Engineer: The target is dTDP-glucose pyrophosphorylase from Lactobacillaceae, possibly just one domain.

Target sequence: MDKVILDPNILRKYTLNKYIEAERKNRYIAADLKRKATAYARDVFLQAITYNVSFSWPTKLKFDWYLPDRRIDPDNWTFTQKFIFDGMQRAQIGKRVFLDNDNVKNIKGFDHDFYVDKENPRLEIYEMEVVHEI

Starting minibinder, 75 residues: QNLWFYEEYLEKMPEERLVKAYNEVYEHYEKLKEKLKNDKLSKDERLDLKDHIKALKEMLKVFKEYIEKKRKEKQ

Structure prediction before any mutation:
Amino acid sequence: MDKVILDPNILRKYTLNKYIEAERKNRYIAADLKRKATAYARDVFLQAITYNVSFSWPTKLKFDWYLPDRRIDPDNWTFTQKFIFDGMQRAQIGKRVFLDNDNVKNIKGFDHDFYVDKENPRLEIYEMEVVHEI
Amino acid sequence: QNLWFYEEYLEKMPEERLVKAYNEVYEHYEKLKEKLKNDKLSKDERLDLKDHIKALKEMLKVFKEYIEKKRKEKQ
Repeated sequence: MDKVILDPNILRKYTLNKYIEAERKNRYIAADLKRKATAYARDVFLQAITYNVSFSWPTKLKFDWYLPDRRIDPDNWTFTQKFIFDGMQRAQIGKRVFLDNDNVKNIKGFDHDFYVDKENPRLEIYEMEVVHEI
Repeated sequence: QNLWFYEEYLEKMPEERLVKAYNEVYEHYEKLKEKLKNDKLSKDERLDLKDHIKALKEMLKVFKEYIEKKRKEKQ
């Protein structure tokens, strides 16, 4: 099953606490943070398109976090999912787009699991295995 | 430098596939540059479009580097 890889060392700039901090300063700083986070995610999914990596929508998604350390709580990490889905929708080459809309029609659910891996920190995103089609 | 480029995939891609990917990205990059000429884009739309164009340009640079690498390996 194909996986898309993101870097937690980049995503840590866009956690819930970082977004709240930006919002308290002013709306332009928060908008800039959102734009940068979405652009990073878009760039990852643009690459996935060029490698013919895609998800078969509708699907459930698995997020496996291999964190560089334990300093940032899981709810801060999972907040970045908002920007990841926005990035998927903006990733387009020609007529191919990674995700046309992040609604319940396309996304049936998502699970997050957290591990620590200092040598190879990464976020792996993939389709969850569907057990019901025996 | 290229953490969001899957370097392992680039190394394994044959020249023909790299060229095809380059041409697809180039075509889309040109379309977006043309879209940027629209004077009626909002500030946010223009900024997002500029960011998207920058990403495609970087992808073109990386694909070109790997195409050249593959061609030298044939020599």

Where is the site?

Analyst: It spans the target's helical residues Arg35, Arg42, Leu46, Gln47, Thr50, Tyr51 and Arg90, plus a loop carrying Ile93, Gly94 and Arg96. Structures and outcomes here are computed, with each substitution's effect inferred from a modelled interface rather than measured.

Engineer: Would the binder with Arg17Ile+Asp51Phe+Ala55Ser outcompete its parent?

Analyst: No, it is predicted to lose badly, with no reliable placement on the target. Phe51 cannot keep Asp51's salt bridge to target Arg35, a plausible cause, since positions 17 and 55 make only marginal contact.

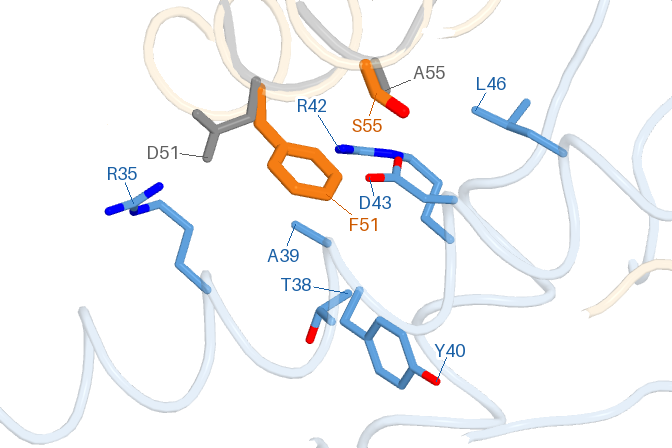
Asp51Phe and Ala55Ser overlaid on the parent's pose near target Arg35 and Asp43, with old side chains gray, new ones orange and target residues blue. The close-ups each come from a single predicted structure, whose polar contacts are dashed; the text goes by what most predictions agree on, which may be fewer bonds.

Engineer: Would Tyr6Arg+Leu56Phe+Met59His mature affinity?

Analyst: No, predicted affinity erodes sharply, and the binding mode becomes uncertain. In the parent, Tyr6 rests against target Gln47 and Tyr51, and Met59 against Leu46 and Gln47. Charged or polar replacements may suit this largely nonpolar patch poorly.

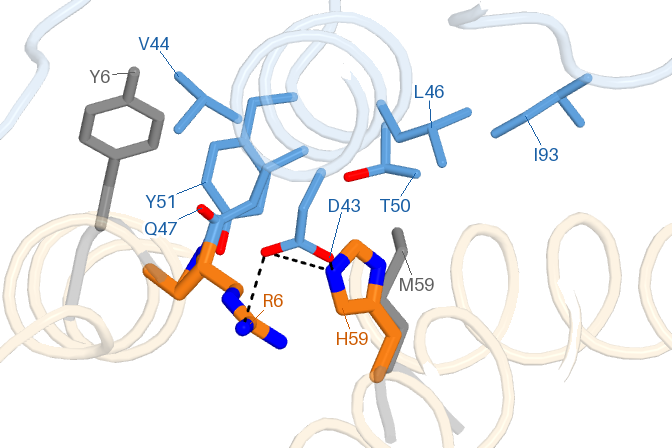
Tyr6Arg and Met59His near target Leu46, Gln47 and Tyr51.

Engineer: How would binding shift with Trp4Lys+Phe5Val+His52Tyr?

Analyst: It would likely weaken. Tyr52 keeps histidine's contact with target Arg42, reaches Leu46 and hydrogen-bonds to the backbone of Arg90 and Gln92. Positions 4 and 5 hardly engage, so the contacts don't explain the loss.

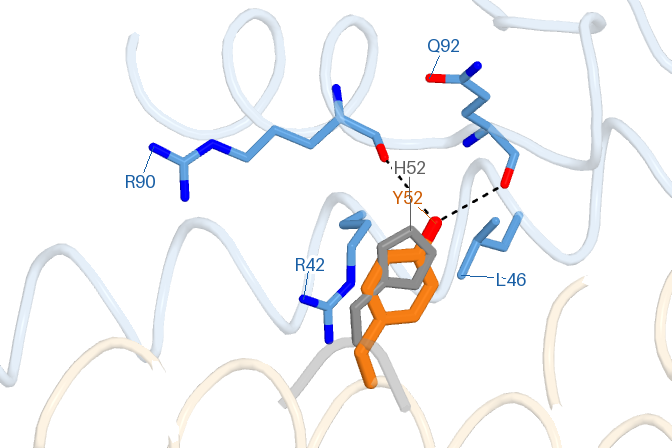
His52Tyr among target Arg42, Leu46, Arg90 and Gln92.

Engineer: Is binding impaired by Val19Ile+Glu24Ala?

Analyst: No, predicted binding is preserved. Position 19 stays off the interface, while Ala24 gives up a salt bridge to target Arg96, suggesting that bridge is dispensable here.

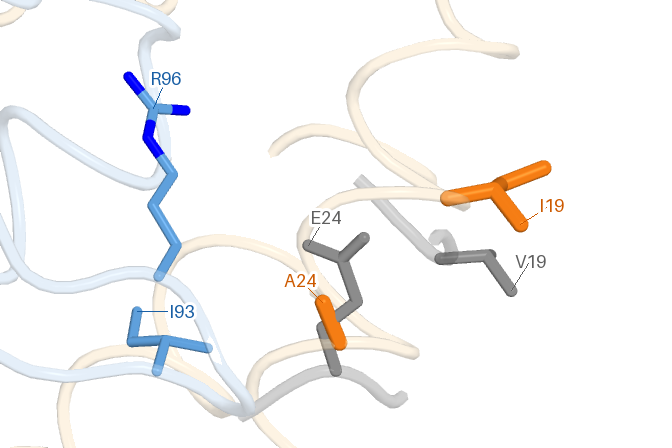
Glu24Ala and Val19Ile, with target Ile93 and Arg96.

Engineer: Does Tyr6Phe+Tyr9His+His28Glu improve complementarity?

Analyst: Yes, modelled binding improves, and this becomes the parent. Phe6 keeps target Gln47 and Tyr51, while His9 keeps Tyr51 but releases Val53. Glu28 lets go of target Gln92, retaining Ile93 and a hydrogen bond to Gly94's backbone. Its charge may suit this arginine-rich site, though no substitution is isolated.

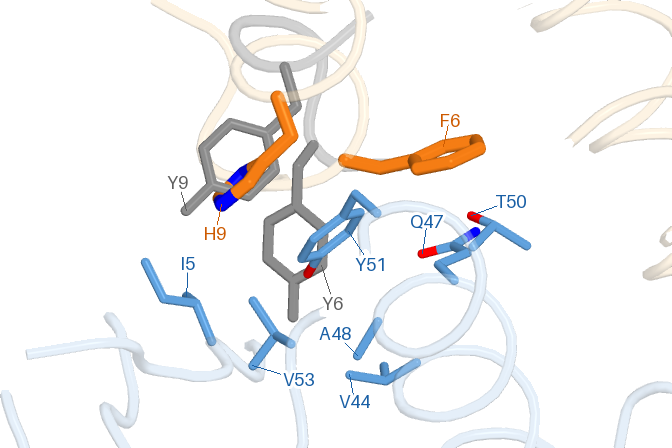
Tyr6Phe and Tyr9His near target Gln47, Tyr51 and Val53.

Engineer: With His52Thr+Ala55Gly, does the binder hold on as well as before?

Analyst: No, its predicted hold is far weaker, with no dependable binding mode. His52 lies against target Arg42 in the parent, and Ala55 grazes Arg42 and Asp43. Shrinking both might loosen that patch, but this is conjecture.

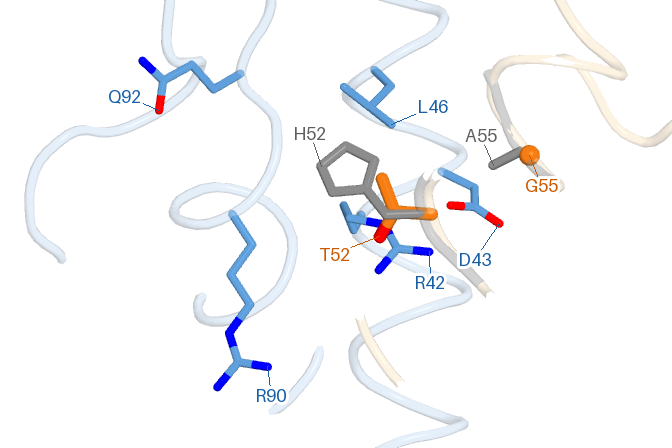
His52Thr and Ala55Gly overlaid on the parent's pose near target Arg42 and Asp43.

Engineer: Would Lys50Glu+His52Thr outcompete the parent?

Analyst: No, plausibly it would lose. Thr52 stays against target Arg42 and adds a hydrogen bond, and binder Asp48 gains a salt bridge there. Position 50 makes no lasting contact, leaving the decline unexplained.

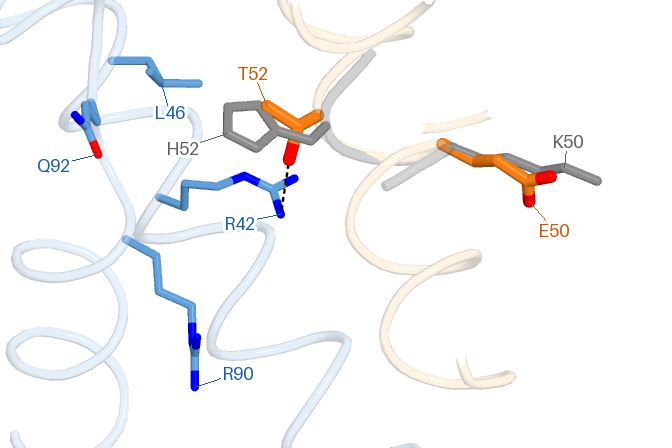
His52Thr and Lys50Glu, with target Arg42 and Arg90.

Engineer: Is Phe6Ser+Phe63Ser an affinity-maturing change?

Analyst: No, computed affinity drops. Ser6 loses target Tyr51 and only brushes Gln47, while Ser63 trades packing against Thr50 for a hydrogen bond to Tyr51. New contacts elsewhere apparently cannot replace the two rings.

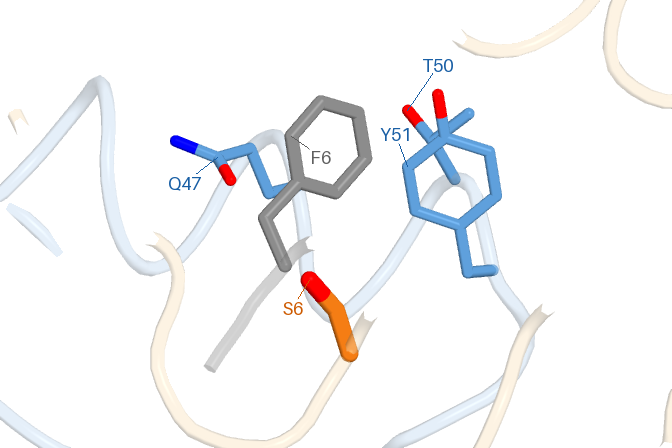
Phe6Ser beside target Gln47, Thr50 and Tyr51.

Engineer: What happens to binding with Leu3His+Trp4Lys+His52Thr?

Analyst: It would probably strengthen, and all three carry forward. Thr52 again hydrogen-bonds to target Arg42, while His3 and Lys4 merely skim Gln47 and Asn120. Since Thr52 also appears in losing variants, its bond alone cannot explain the gain.

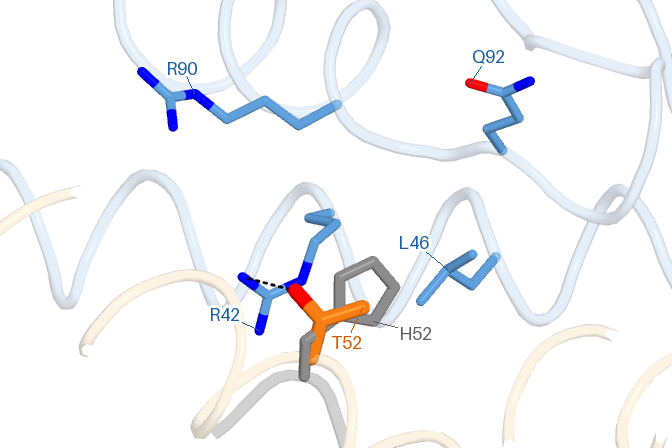
His52Thr near target Arg42 and Leu46.

Engineer: Does Arg17Lys+Asp51Glu+Ala55Val impair binding?

Analyst: Yes, severely in the prediction, which finds no trustworthy arrangement. Glu51 keeps the charge, but its extra length may misalign the bridge to target Arg35. Alternatively, branched Val55 may crowd target Asp43.

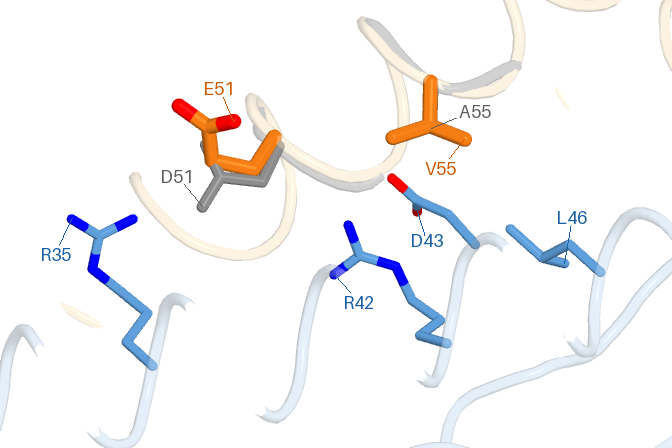
Ala55Val and Asp51Glu overlaid on the parent's pose near target Arg35 and Asp43.

Engineer: Does Phe6Leu+Ala55Pro give a better fit?

Analyst: No, modelled binding worsens. Leu6 retains target Gln47 and Tyr51, and Pro55 presses closer to Asp43. Proline lacks the backbone hydrogen that helices rely on, so it may strain the binder's third helix.

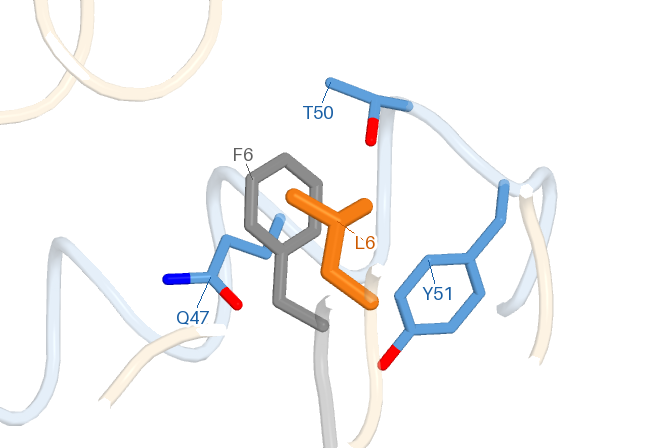
Phe6Leu beside target Gln47, Thr50 and Tyr51.

Engineer: Does the His9Arg+Lys31Ala+Leu56Phe variant hold on as well as the parent?

Analyst: Yes, about equally in the prediction, so the parent stays. Arg9 keeps target Tyr51 and hydrogen-bonds to Lys3's backbone, and Phe56 adds Ile93 to its Leu46 contact. Ala31 leaves target Gly94, and Thr52 loses its packing against Arg42, so gains and losses may cancel.

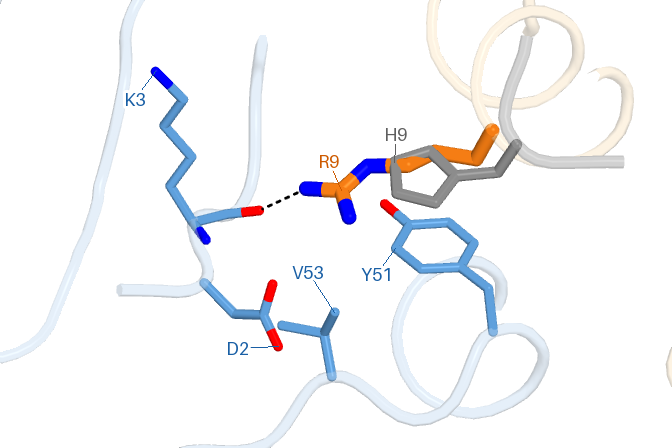
His9Arg near target Lys3 and Tyr51.

Engineer: Would Glu28Phe+Thr52Phe+Leu56Asn beat the parent?

Analyst: No, it is expected to lose heavily. The new rings make more nonpolar contact but forfeit hydrogen bonds to target Gly94 and Arg42. Polar Asn56 nearly leaves target Leu46, which may also matter.

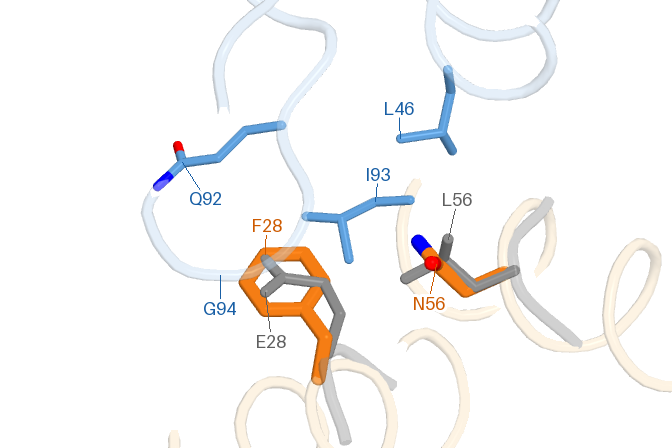
Glu28Phe and Leu56Asn near target Leu46, Ile93 and Gly94.

Engineer: Would Ala21Asn+Glu24Asp+Phe63Pro count as affinity maturation?

Analyst: No, predicted affinity falls steeply. Asn21 hydrogen-bonds to target Thr50's backbone and Asp24 keeps the Arg96 bridge, but Pro63 abandons Thr50. Binder His9, Thr52 and Leu56 also lose packing, perhaps because proline distorts the third helix.

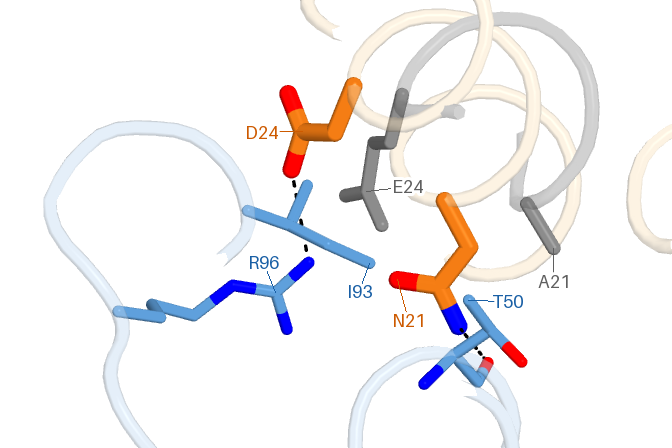
Ala21Asn and Glu24Asp near target Thr50 and Arg96.

Engineer: How would binding respond to Glu24Gln+Glu28Leu?

Analyst: It would likely weaken greatly. The bridge to target Arg96 and the hydrogen bond to Gly94 vanish, and binder Leu56 and Met59 slip off target Leu46. Because Ala24 is tolerated earlier, losing Glu28, or both charges together, is the likelier cause.

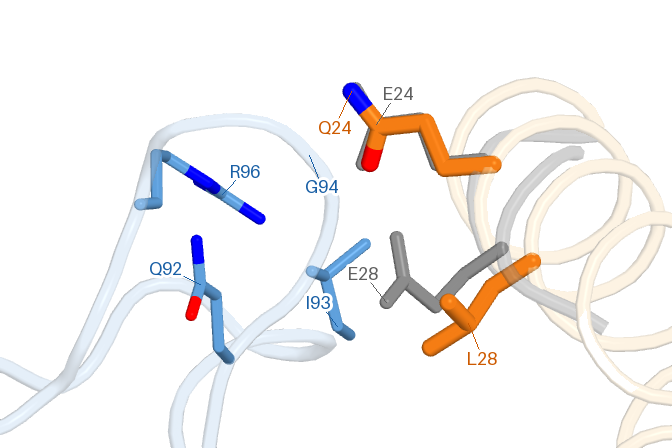
Glu28Leu and Glu24Gln near target Ile93, Gly94 and Arg96.

Engineer: Is binding harmed by Ala21Met+Ala55Ile?

Analyst: Yes, predicted binding suffers greatly. Both alanines only graze the target, whereas Met21 leans on its Thr50 and Ile55 on its Asp43 and Leu46. Binder Leu56 loses Leu46, so the added bulk may displace existing packing.

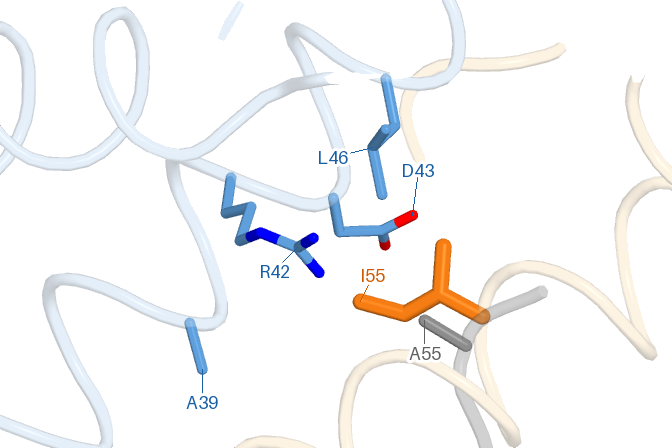
Ala55Ile near target Asp43 and Leu46.

Engineer: Does Phe5Val+Ala55Gly improve complementarity?

Analyst: Yes, computed binding improves, making this the parent. Val5 keeps target Ile5 but releases Tyr51, and Gly55 still just brushes Asp43. Binder Asp51 gains contact with target Ala39 and a backbone hydrogen bond to Arg42, perhaps because the helix settles closer. Both substitutions also occur in losing rounds, including Gly55 alongside Thr52, so context seems to matter.

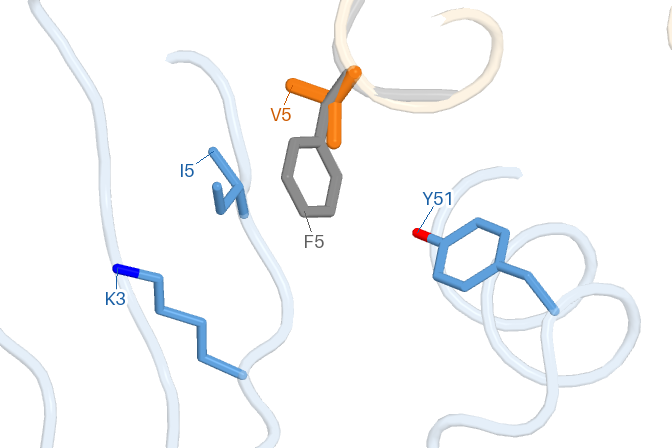
Phe5Val near target Ile5 and Tyr51.

Engineer: With Phe6Leu+Leu47Glu+Asp48Trp, is the grip as good as before?

Analyst: No, it is predicted to be far poorer. Leu6 keeps its partners, but Glu47 nearly loses leucine's contact with target Arg35. Trp48 spreads over target Arg35, Thr38, Ala39 and Arg90, which apparently does not make up for the lost Arg90 salt bridge.

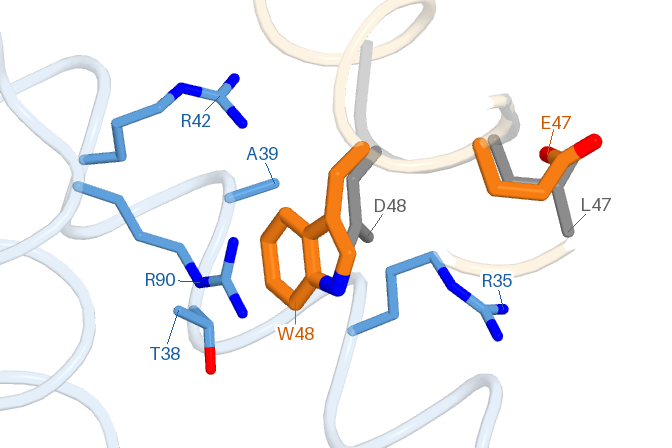
Asp48Trp and Leu47Glu near target Arg35, Ala39 and Arg90.

Engineer: Would Phe6Tyr+Arg17Asn+Glu24Pro outcompete the parent?

Analyst: No, plausibly it would lose. Tyr6 adds a hydrogen bond to target Thr50, but Asn17 leaves the interface, Pro24 drops the Arg96 bridge and binder Leu56 loses target Leu46. Since alanine is tolerated at 24, proline's strain on the second helix is a likelier suspect than the missing bridge.

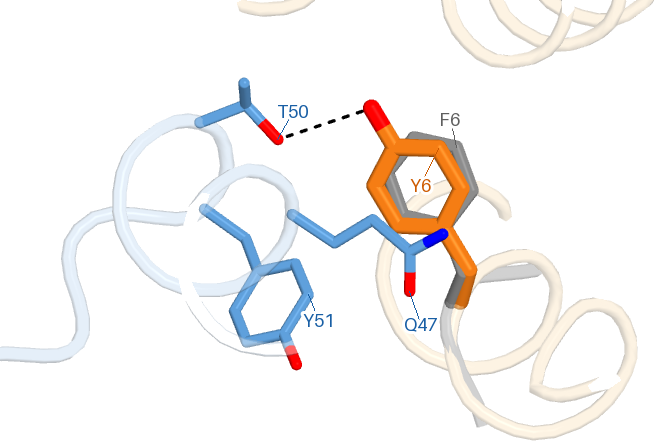
Phe6Tyr beside target Gln47, Thr50 and Tyr51.

Engineer: Which design comes out best?

Analyst: The one carrying Leu3His+Trp4Lys+Phe5Val+Tyr6Phe+Tyr9His+His28Glu+His52Thr+Ala55Gly. It is predicted to bind far better than the start, with a confidently modelled interface.

Final sequence: QNHKVFEEHLEKMPEERLVKAYNEVYEEYEKLKEKLKNDKLSKDERLDLKDTIKGLKEMLKVFKEYIEKKRKEKQ

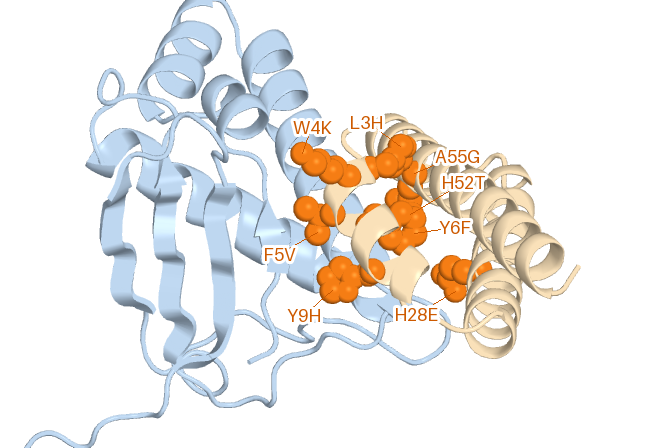
The final complex, with the target pale blue, the binder pale orange and side chains that differ from the start as orange spheres.

Engineer: What does this target want from a binder?

Analyst: The predictions favor a nonpolar core with polar anchors around it, though grouped substitutions leave individual roles uncertain. In the core, binder Phe6, Met13, Leu56, Met59 and Phe63 cover target Leu46, Gln47, Thr50 and Tyr51, helped by His9. Facing the target's arginines, they favor Leu47 and Asp51 at Arg35, Asp48 at Arg90 and, in the right context, Thr52 at Arg42. Binder Glu28 holds the target's loop at Ile93 and Gly94, while Glu24's bridge looks optional, and position 55 does best small.

They disfavor prolines within helices, polar replacements in the core, bulk at 55 and trading polar anchors for large nonpolar side chains, even when that adds contacts.